A proline in an exposed loop sits at the heart of this binding site, on a DUF968 domain-containing protein from Sphingomonas. Charged side chains, open backbone and an alanine-rich helix lie around it, facing two helices of a 76-residue minibinder.

Target: MRVDIRPRHRNSGKADAERRFPTHVQWLRGRPCLIAGTDCDGRMEAAHVDHAGGKGTSLKVADYKAVPLCQHHHAELHRGAKTFEAAHKIDLVAAARAYAAKSPHRGRWADVEGAPR

Starting binder: MDPFALLSPEQRAAVEAAAREAYEHHLSYYRRQLRRERRGGGRSRRDARQYRRNYRRADEQYPDQLFIYAIIALAQ

Co-folded model of the target and the binder:
Amino acid sequence: MRVDIRPRHRNSGKADAERRFPTHVQWLRGRPCLIAGTDCDGRMEAAHVDHAGGKGTSLKVADYKAVPLCQHHHAELHRGAKTFEAAHKIDLVAAARAYAAKSPHRGRWADVEGAPR
Amino acid sequence: MDPFALLSPEQRAAVEAAAREAYEHHLSYYRRQLRRERRGGGRSRRDARQYRRNYRRADEQYPDQLFIYAIIALAQ
Repeated sequence: MRVDIRPRHRNSGKADAERRFPTHVQWLRGRPCLIAGTDCDGRMEAAHVDHAGGKGTSLKVADYKAVPLCQHHHAELHRGAKTFEAAHKIDLVAAARAYAAKSPHRGRWADVEGAPR
Repeated sequence: MDPFALLSPEQRAAVEAAAREAYEHHLSYYRRQLRRERRGGGRSRRDARQYRRNYRRADEQYPDQLFIYAIIALAQ
């Protein structure tokens, strides 16, 4: 009997197909920074909202749980999501849901359990 | 369902103002990034093409941005 000593990847194509949506990510990069202002700087990035991801989880947040942030504001988010939300008076989960609902690519996750319609 | 129609008059005014401000800042941002790429300060030709495309499509983005901010306002 062969024992696979590596952690089992639940991402054998199917798991990635339920989380990775590169066309949506590219669309987000074309959107205004969520915190659009004179201090925006650097490239526009798709910033994943790791709201449900506690420390220690190895699973990546699905691409439809992301918001567009320039590099400056994305770095601010990385320093502390709760501080970021308080400073800008914004609910990142609600924002990510709104972008998912507006995405021209939302049909790609129509069959994913728990994904927004 | 139009999320904008569910907003109060005060919420609607705030959302419109936020979307307009975001649109103006975004145009300024793209202009800066495109100028940087032309001077060779950018990272790649792909970045320059992306900025140029987004700058030219900025007026197409405003209705989408209005929808986004309306949904956020309803959640808060």

All structures and outcomes here are computed predictions about the interface, not measurements. Each variant swaps one or two binder residues and is compared with the template, the best design so far.

## Variant 1: Q50Y

Q50, in the binder's second helix, makes no lasting contact with the target. What does a tyrosine do there?

Result: The variant is predicted to bind better and becomes the template. Y50 lies against target R43 and hydrogen-bonds to the backbone of target R29 and M44. Its ring and hydroxyl probably turn an idle position into an anchor.

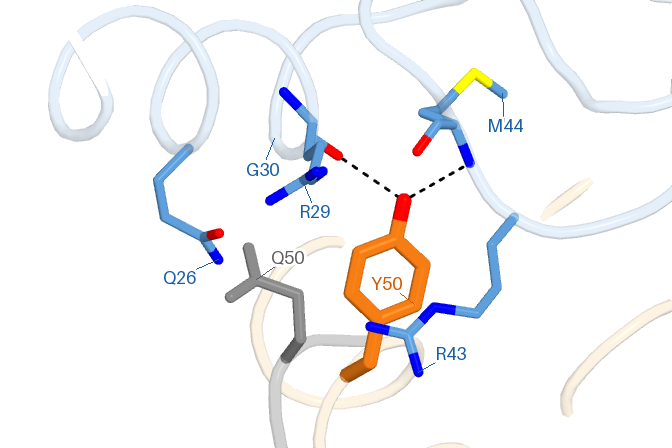
Q50Y near target R29, R43 and M44, with the old side chain gray, the new one orange and target residues blue. Each close-up shows one of several predicted models, with close polar atoms joined by dashes; the description keeps to bonds found in a majority of the models.

## Variant 2: Q61Y

Binder Q61, also in helix 2, rests against target P32. How does tyrosine fare here?

Result: It underperforms in silico. Y61 keeps P32, touches target R31 and bonds to the target's G30 backbone, while binder Q33 loses its hydrogen bond to target D41. The added contacts do not explain the decline, though the ring may be too bulky.

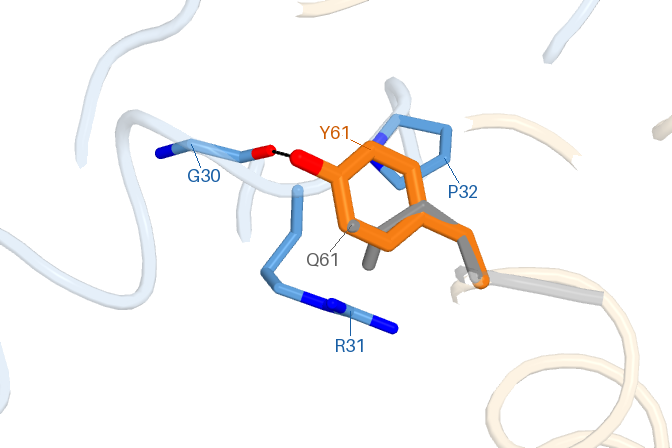
Q61Y with target G30, R31 and P32.

## Variant 3: Y51E

Binder Y51 leans on target R43. What happens with a glutamate, opposite in charge to that arginine?

Result: Y51E comes out behind in the prediction. E51 forms no salt bridge, and its neighbor Y50 loses hold of target R43 and M44. Disturbing Y50 may be the real cost.

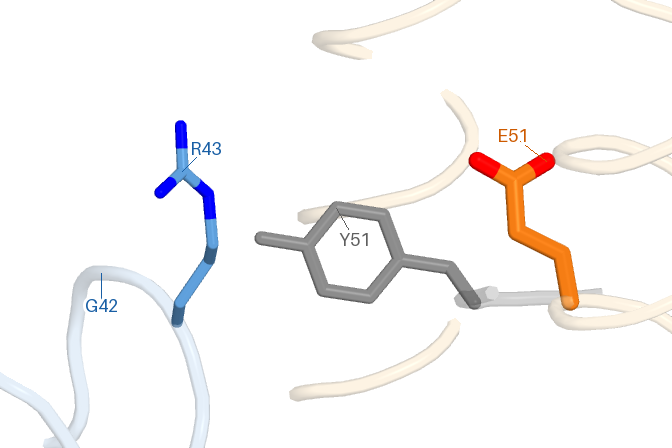
Y51E with target G42 and R43.

## Variant 4: F67L + Y69W

In helix 2, binder F67 covers target A101 and K102, and Y69 bonds to the target's L34 backbone. What follows from shrinking one and enlarging the other?

Result: Predicted binding is about the same, so the template stays. L67 keeps only K102, and W69 trades its bond for contact with target P32. Binder I68 gains packing while D64 loses its salt bridge, so gains and losses may cancel.

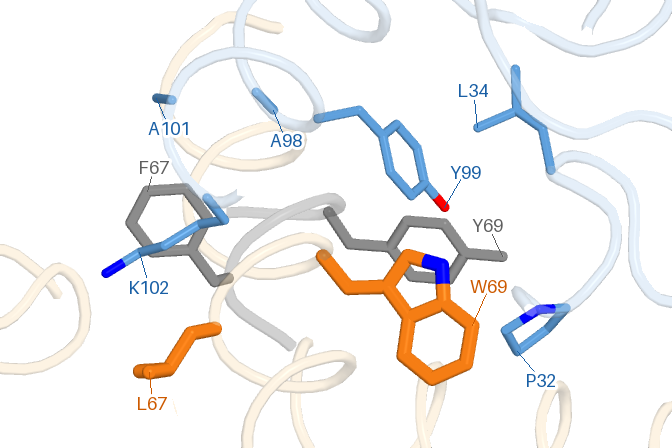
F67L + Y69W with target P32, L34, A101 and K102.

## Variant 5: H25T + Y50E

Binder H25, in helix 1, lies over target A36 and G37, while Y50 holds target R29, R43 and M44. How do threonine and glutamate compare?

Result: The pair is predicted to bind worse. T25 keeps both contacts and adds a bond to the A36 backbone, but E50 disengages. The missing tyrosine is the likelier cause, given variant 1.

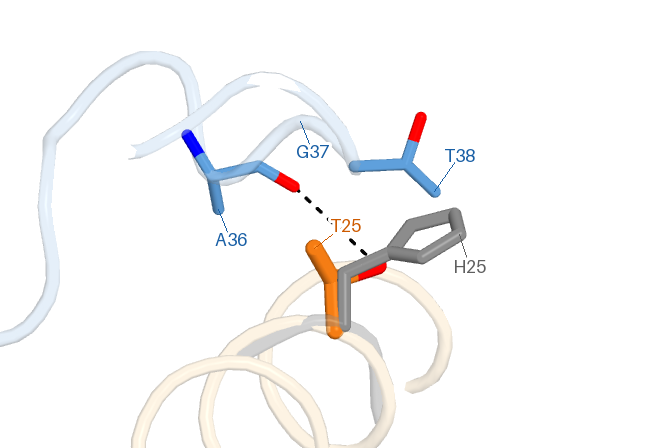
H25T with target A36, G37 and T38.

## Variant 6: A22E + R32Q

In helix 1, binder A22 grazes target A36, and binder R32 bonds to the target's C40 backbone. What do these two polar replacements bring?

Result: This variant falls behind in the prediction. E22 reaches target P32, Q32 finds no partner, and binder Y69 loses its backbone bond. An acid may sit poorly against this nonpolar stretch, though either swap could be responsible.

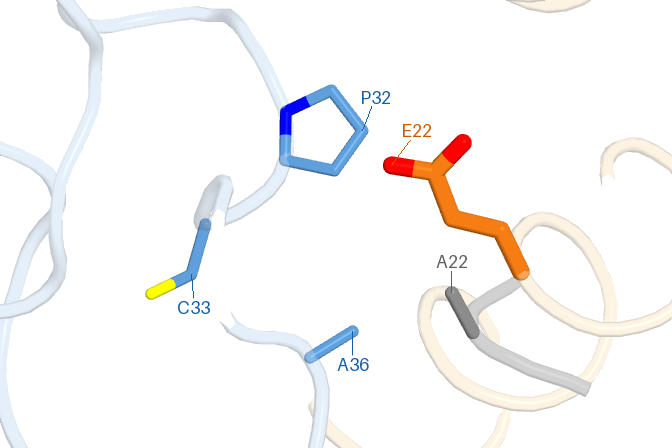
A22E with target P32, C33 and A36.

## Variant 7: A22L + Q33E

Binder A22 only brushes target A36, and its helix-mate Q33 hydrogen-bonds to target D41. What about leucine and glutamate?

Result: Together they underperform in silico. L22 contacts target P32 and A36, while E33 puts a negative charge beside D41. Repulsion is a plausible cause, as is crowding at position 22.

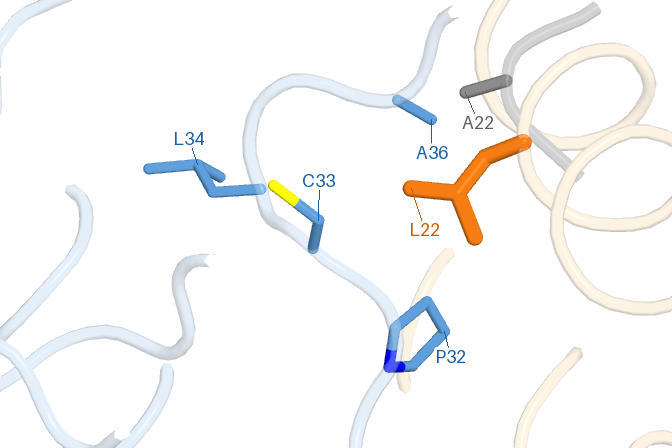
A22L with target P32, C33, L34 and A36.

## Variant 8: D64Q + I68W

In helix 2, binder D64 forms a salt bridge with target K102, and I68 nestles against target A98 and Y99. What comes of a neutral amide and a larger hydrophobic group?

Result: The variant is predicted to bind far worse. No reliable bound arrangement emerges, so new contacts cannot be read. Losing the charge pair, forcing tryptophan into an isoleucine's space, or both could be to blame.

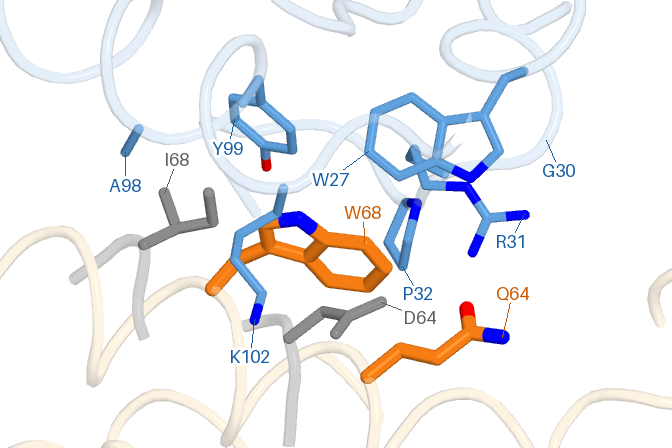
D64Q + I68W with target W27, A98, Y99 and K102.

## Variant 9: R46N + D64Y

Binder R46, in helix 2, sits near the similarly charged target R43, while D64 pairs with target K102. What if both charges go?

Result: The design comes out far behind in the prediction. N46 makes a backbone hydrogen bond with R43, and Y64 touches target W27, R31, Y99 and K102, but binder F67 slips off target A101. Both variants that replace D64 fare badly, suggesting that its charge matters, though neither isolates it.

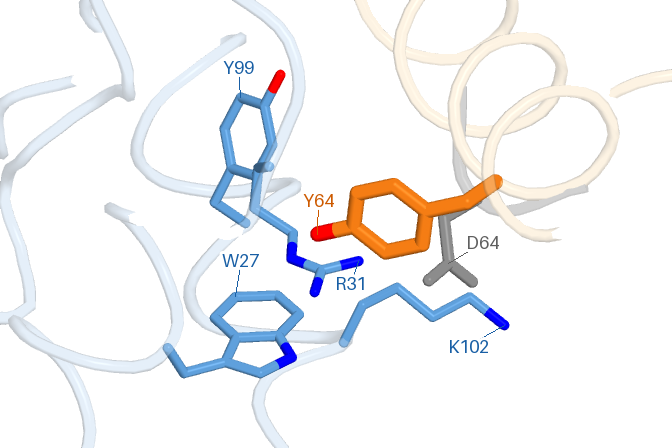
D64Y with target W27, R31, Y99 and K102.

## Variant 10: R32Y + Q65V

Binder R32 bonds to the target's C40 backbone, and Q65, in helix 2, lies against target P32. How do tyrosine and valine serve?

Result: They underperform by a wide margin in silico. Y32 has no stable partner, and V65 scarcely reaches the proline. Valine is short and a poor helix former, which may contribute, but the two effects cannot be separated.

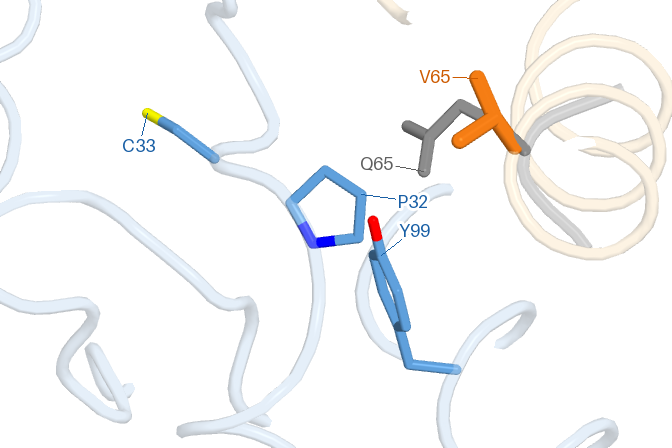
Q65V with target P32, C33 and Y99.

## Variant 11: D47N

Binder D47, in helix 2, forms a salt bridge with target R43. What changes with asparagine, similar in shape but neutral?

Result: D47N is predicted to bind worse. N47 still hydrogen-bonds to R43 and the other contacts hold, so the charge itself appears to count.

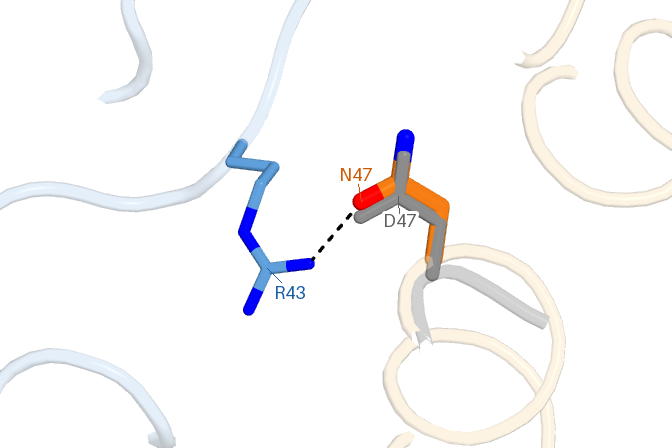
D47N with target R43.

## Variant 12: A22S + Q61D

Binder A22 skims target A36, and Q61 rests on target P32. What do serine and aspartate offer?

Result: The pair comes out ahead in the prediction and is the new template. S22 stays in light contact, and D61 keeps P32 while adding a salt bridge to target R31. Binder H25 and H26 gain bonds to the backbone of target G37 and C33, perhaps because the loop seats more closely. Binder R32, Q33 and Y51 lose their contacts, so those seem dispensable.

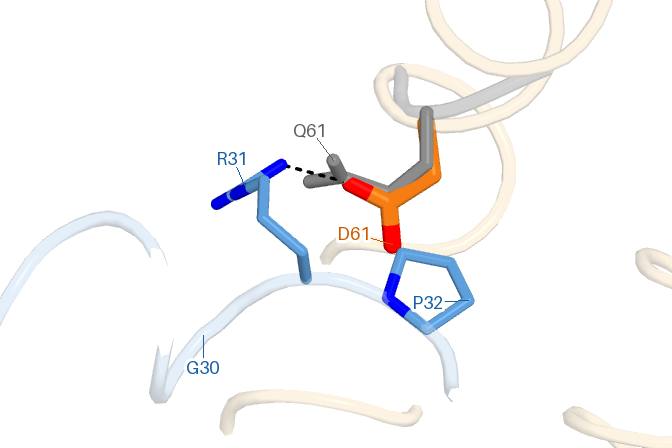
Q61D with target G30, R31 and P32.

## Variant 13: F67L + I71A

Binder F67 now spans target A98, A101 and K102, and I71, a turn along, also meets A98. What if both shrink?

Result: The variant underperforms in silico. L67 and A71 hardly reach the target helix, whose small alanines probably need sizable partners. F67L was tolerated in variant 4, so the cost may lie in I71A or the combination.

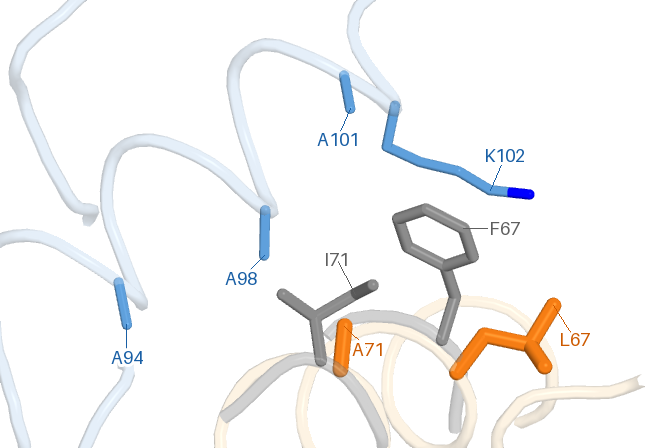
F67L + I71A with target A94, A98, A101 and K102.

## Variant 14: Q65R + Y69L

Binder Q65 touches target P32 and now bonds to target Y99, while Y69 bonds to the target's L34 backbone. How do arginine and leucine do?

Result: Predicted binding is worse. R65 leaves the proline and bonds to the backbone of target C33 and L34, while L69 loses touch with the target. Binder H25 also loses its G37 bond, so the new bonds seem not to repay the losses.

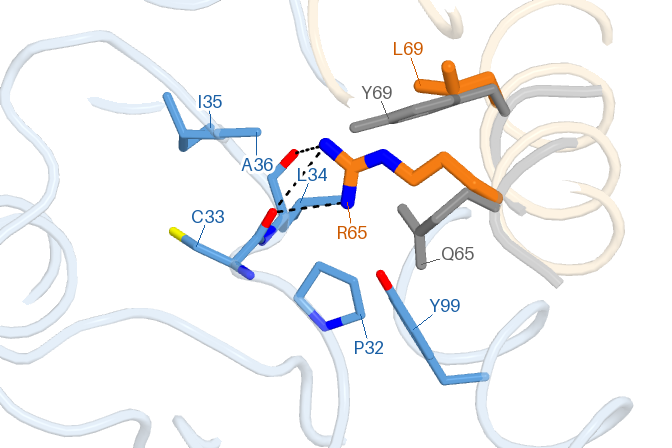
Q65R + Y69L with target P32, C33, L34 and Y99.

## Variant 15: H26Y + Y69L

Binder H26, in helix 1, fits against target P32, C33 and A36 and bonds to the C33 backbone. What happens when it becomes tyrosine and Y69, the partner of target L34, becomes leucine?

Result: This pair ends up behind in the prediction. Y26 retains only P32, and L69 again makes no lasting contact. Histidine's compact, polar ring may suit the loop better, though Y69L could account for the decline.

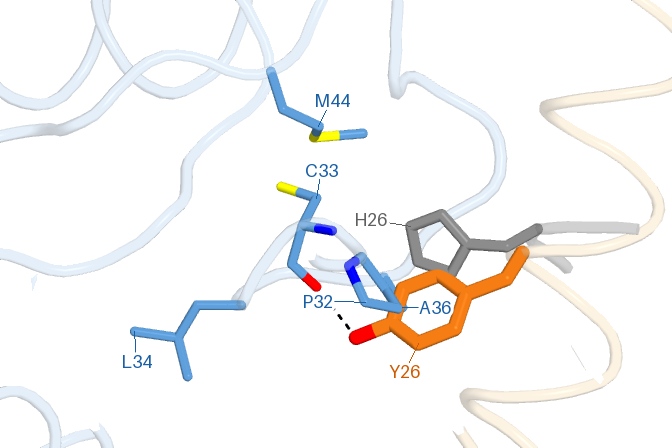
H26Y with target P32, C33, L34 and A36.

## Variant 16: D61S + Q65M

Binder D61 and Q65 both touch target P32, with D61 also paired to target R31 and Q65 bonded to target Y99. What do serine and methionine make of this spot?

Result: The variant outperforms the template in silico and replaces it. Both polar links go, but S61 and M65 stay on P32. Binder R57 reaches target G30, and binder Y29 bonds to target D41. Methionine's flexible, nonpolar chain plausibly suits the proline, though neither swap is isolated.

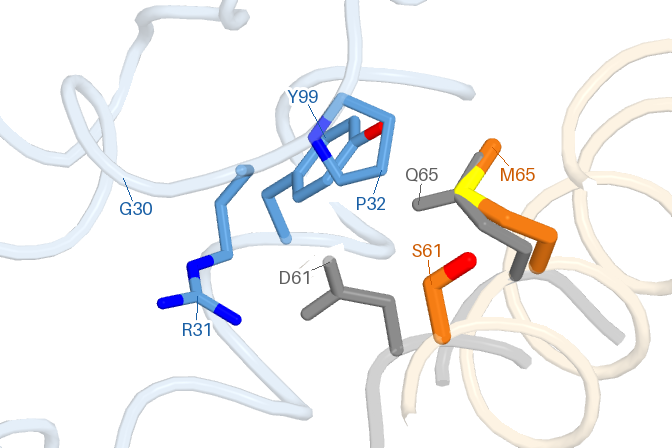
D61S + Q65M with target G30, R31, P32 and Y99.

## Variant 17: S22R

Binder S22 lightly touches target P32, C33 and A36. What does a long arginine do here?

Result: S22R is predicted to bind far worse. R22 contacts target I35 and A36 and bonds to the I35 backbone, but binder H25 and H26 lose part of their grip. Its bulk probably pushes the loop away, consistent with glutamate and leucine also appearing only in losing variants.

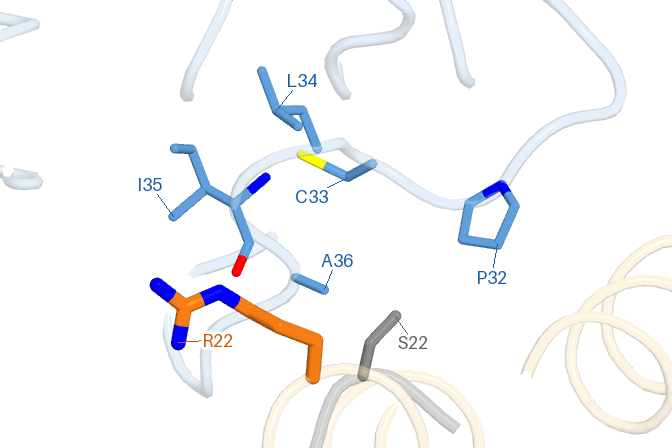
S22R with target P32, C33, I35 and A36.

## What this target wants

The best design is variant 16, carrying A22S + Q50Y + Q61S + Q65M relative to the start. It is predicted to bind far better than the starting binder, with a confidently modelled interface.

Final binder: MDPFALLSPEQRAAVEAAARESYEHHLSYYRRQLRRERRGGGRSRRDARYYRRNYRRADESYPDMLFIYAIIALAQ

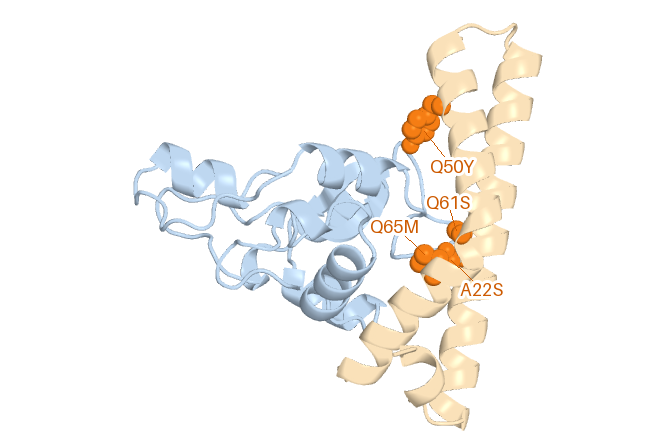
The final complex, with the target pale blue, the binder pale orange and side chains that differ from the start as orange spheres.

Along the target's P32 loop, the predictions favor a close fit: small binder residues at 22 and 61, methionine at 65, and H25 and H26 bonding to exposed backbone. An aromatic at binder 69 seems preferable to leucine, and binder Y29 holds target D41 and G42.

At target R43, they favor a tyrosine at binder 50 and an acid at 47, each supported by a single swap. Along the target helix, evidence from paired swaps favors keeping binder D64 opposite K102, with hydrophobic F67, I68 and I71 over the alanine-rich face.

The predictions argue against bulk at binder 22 or 61 and glutamate at 50 or 51, and less certainly against tryptophan at 68 or an acid beside target D41. A swap that adds contacts of its own can still lose when its neighbors give up theirs.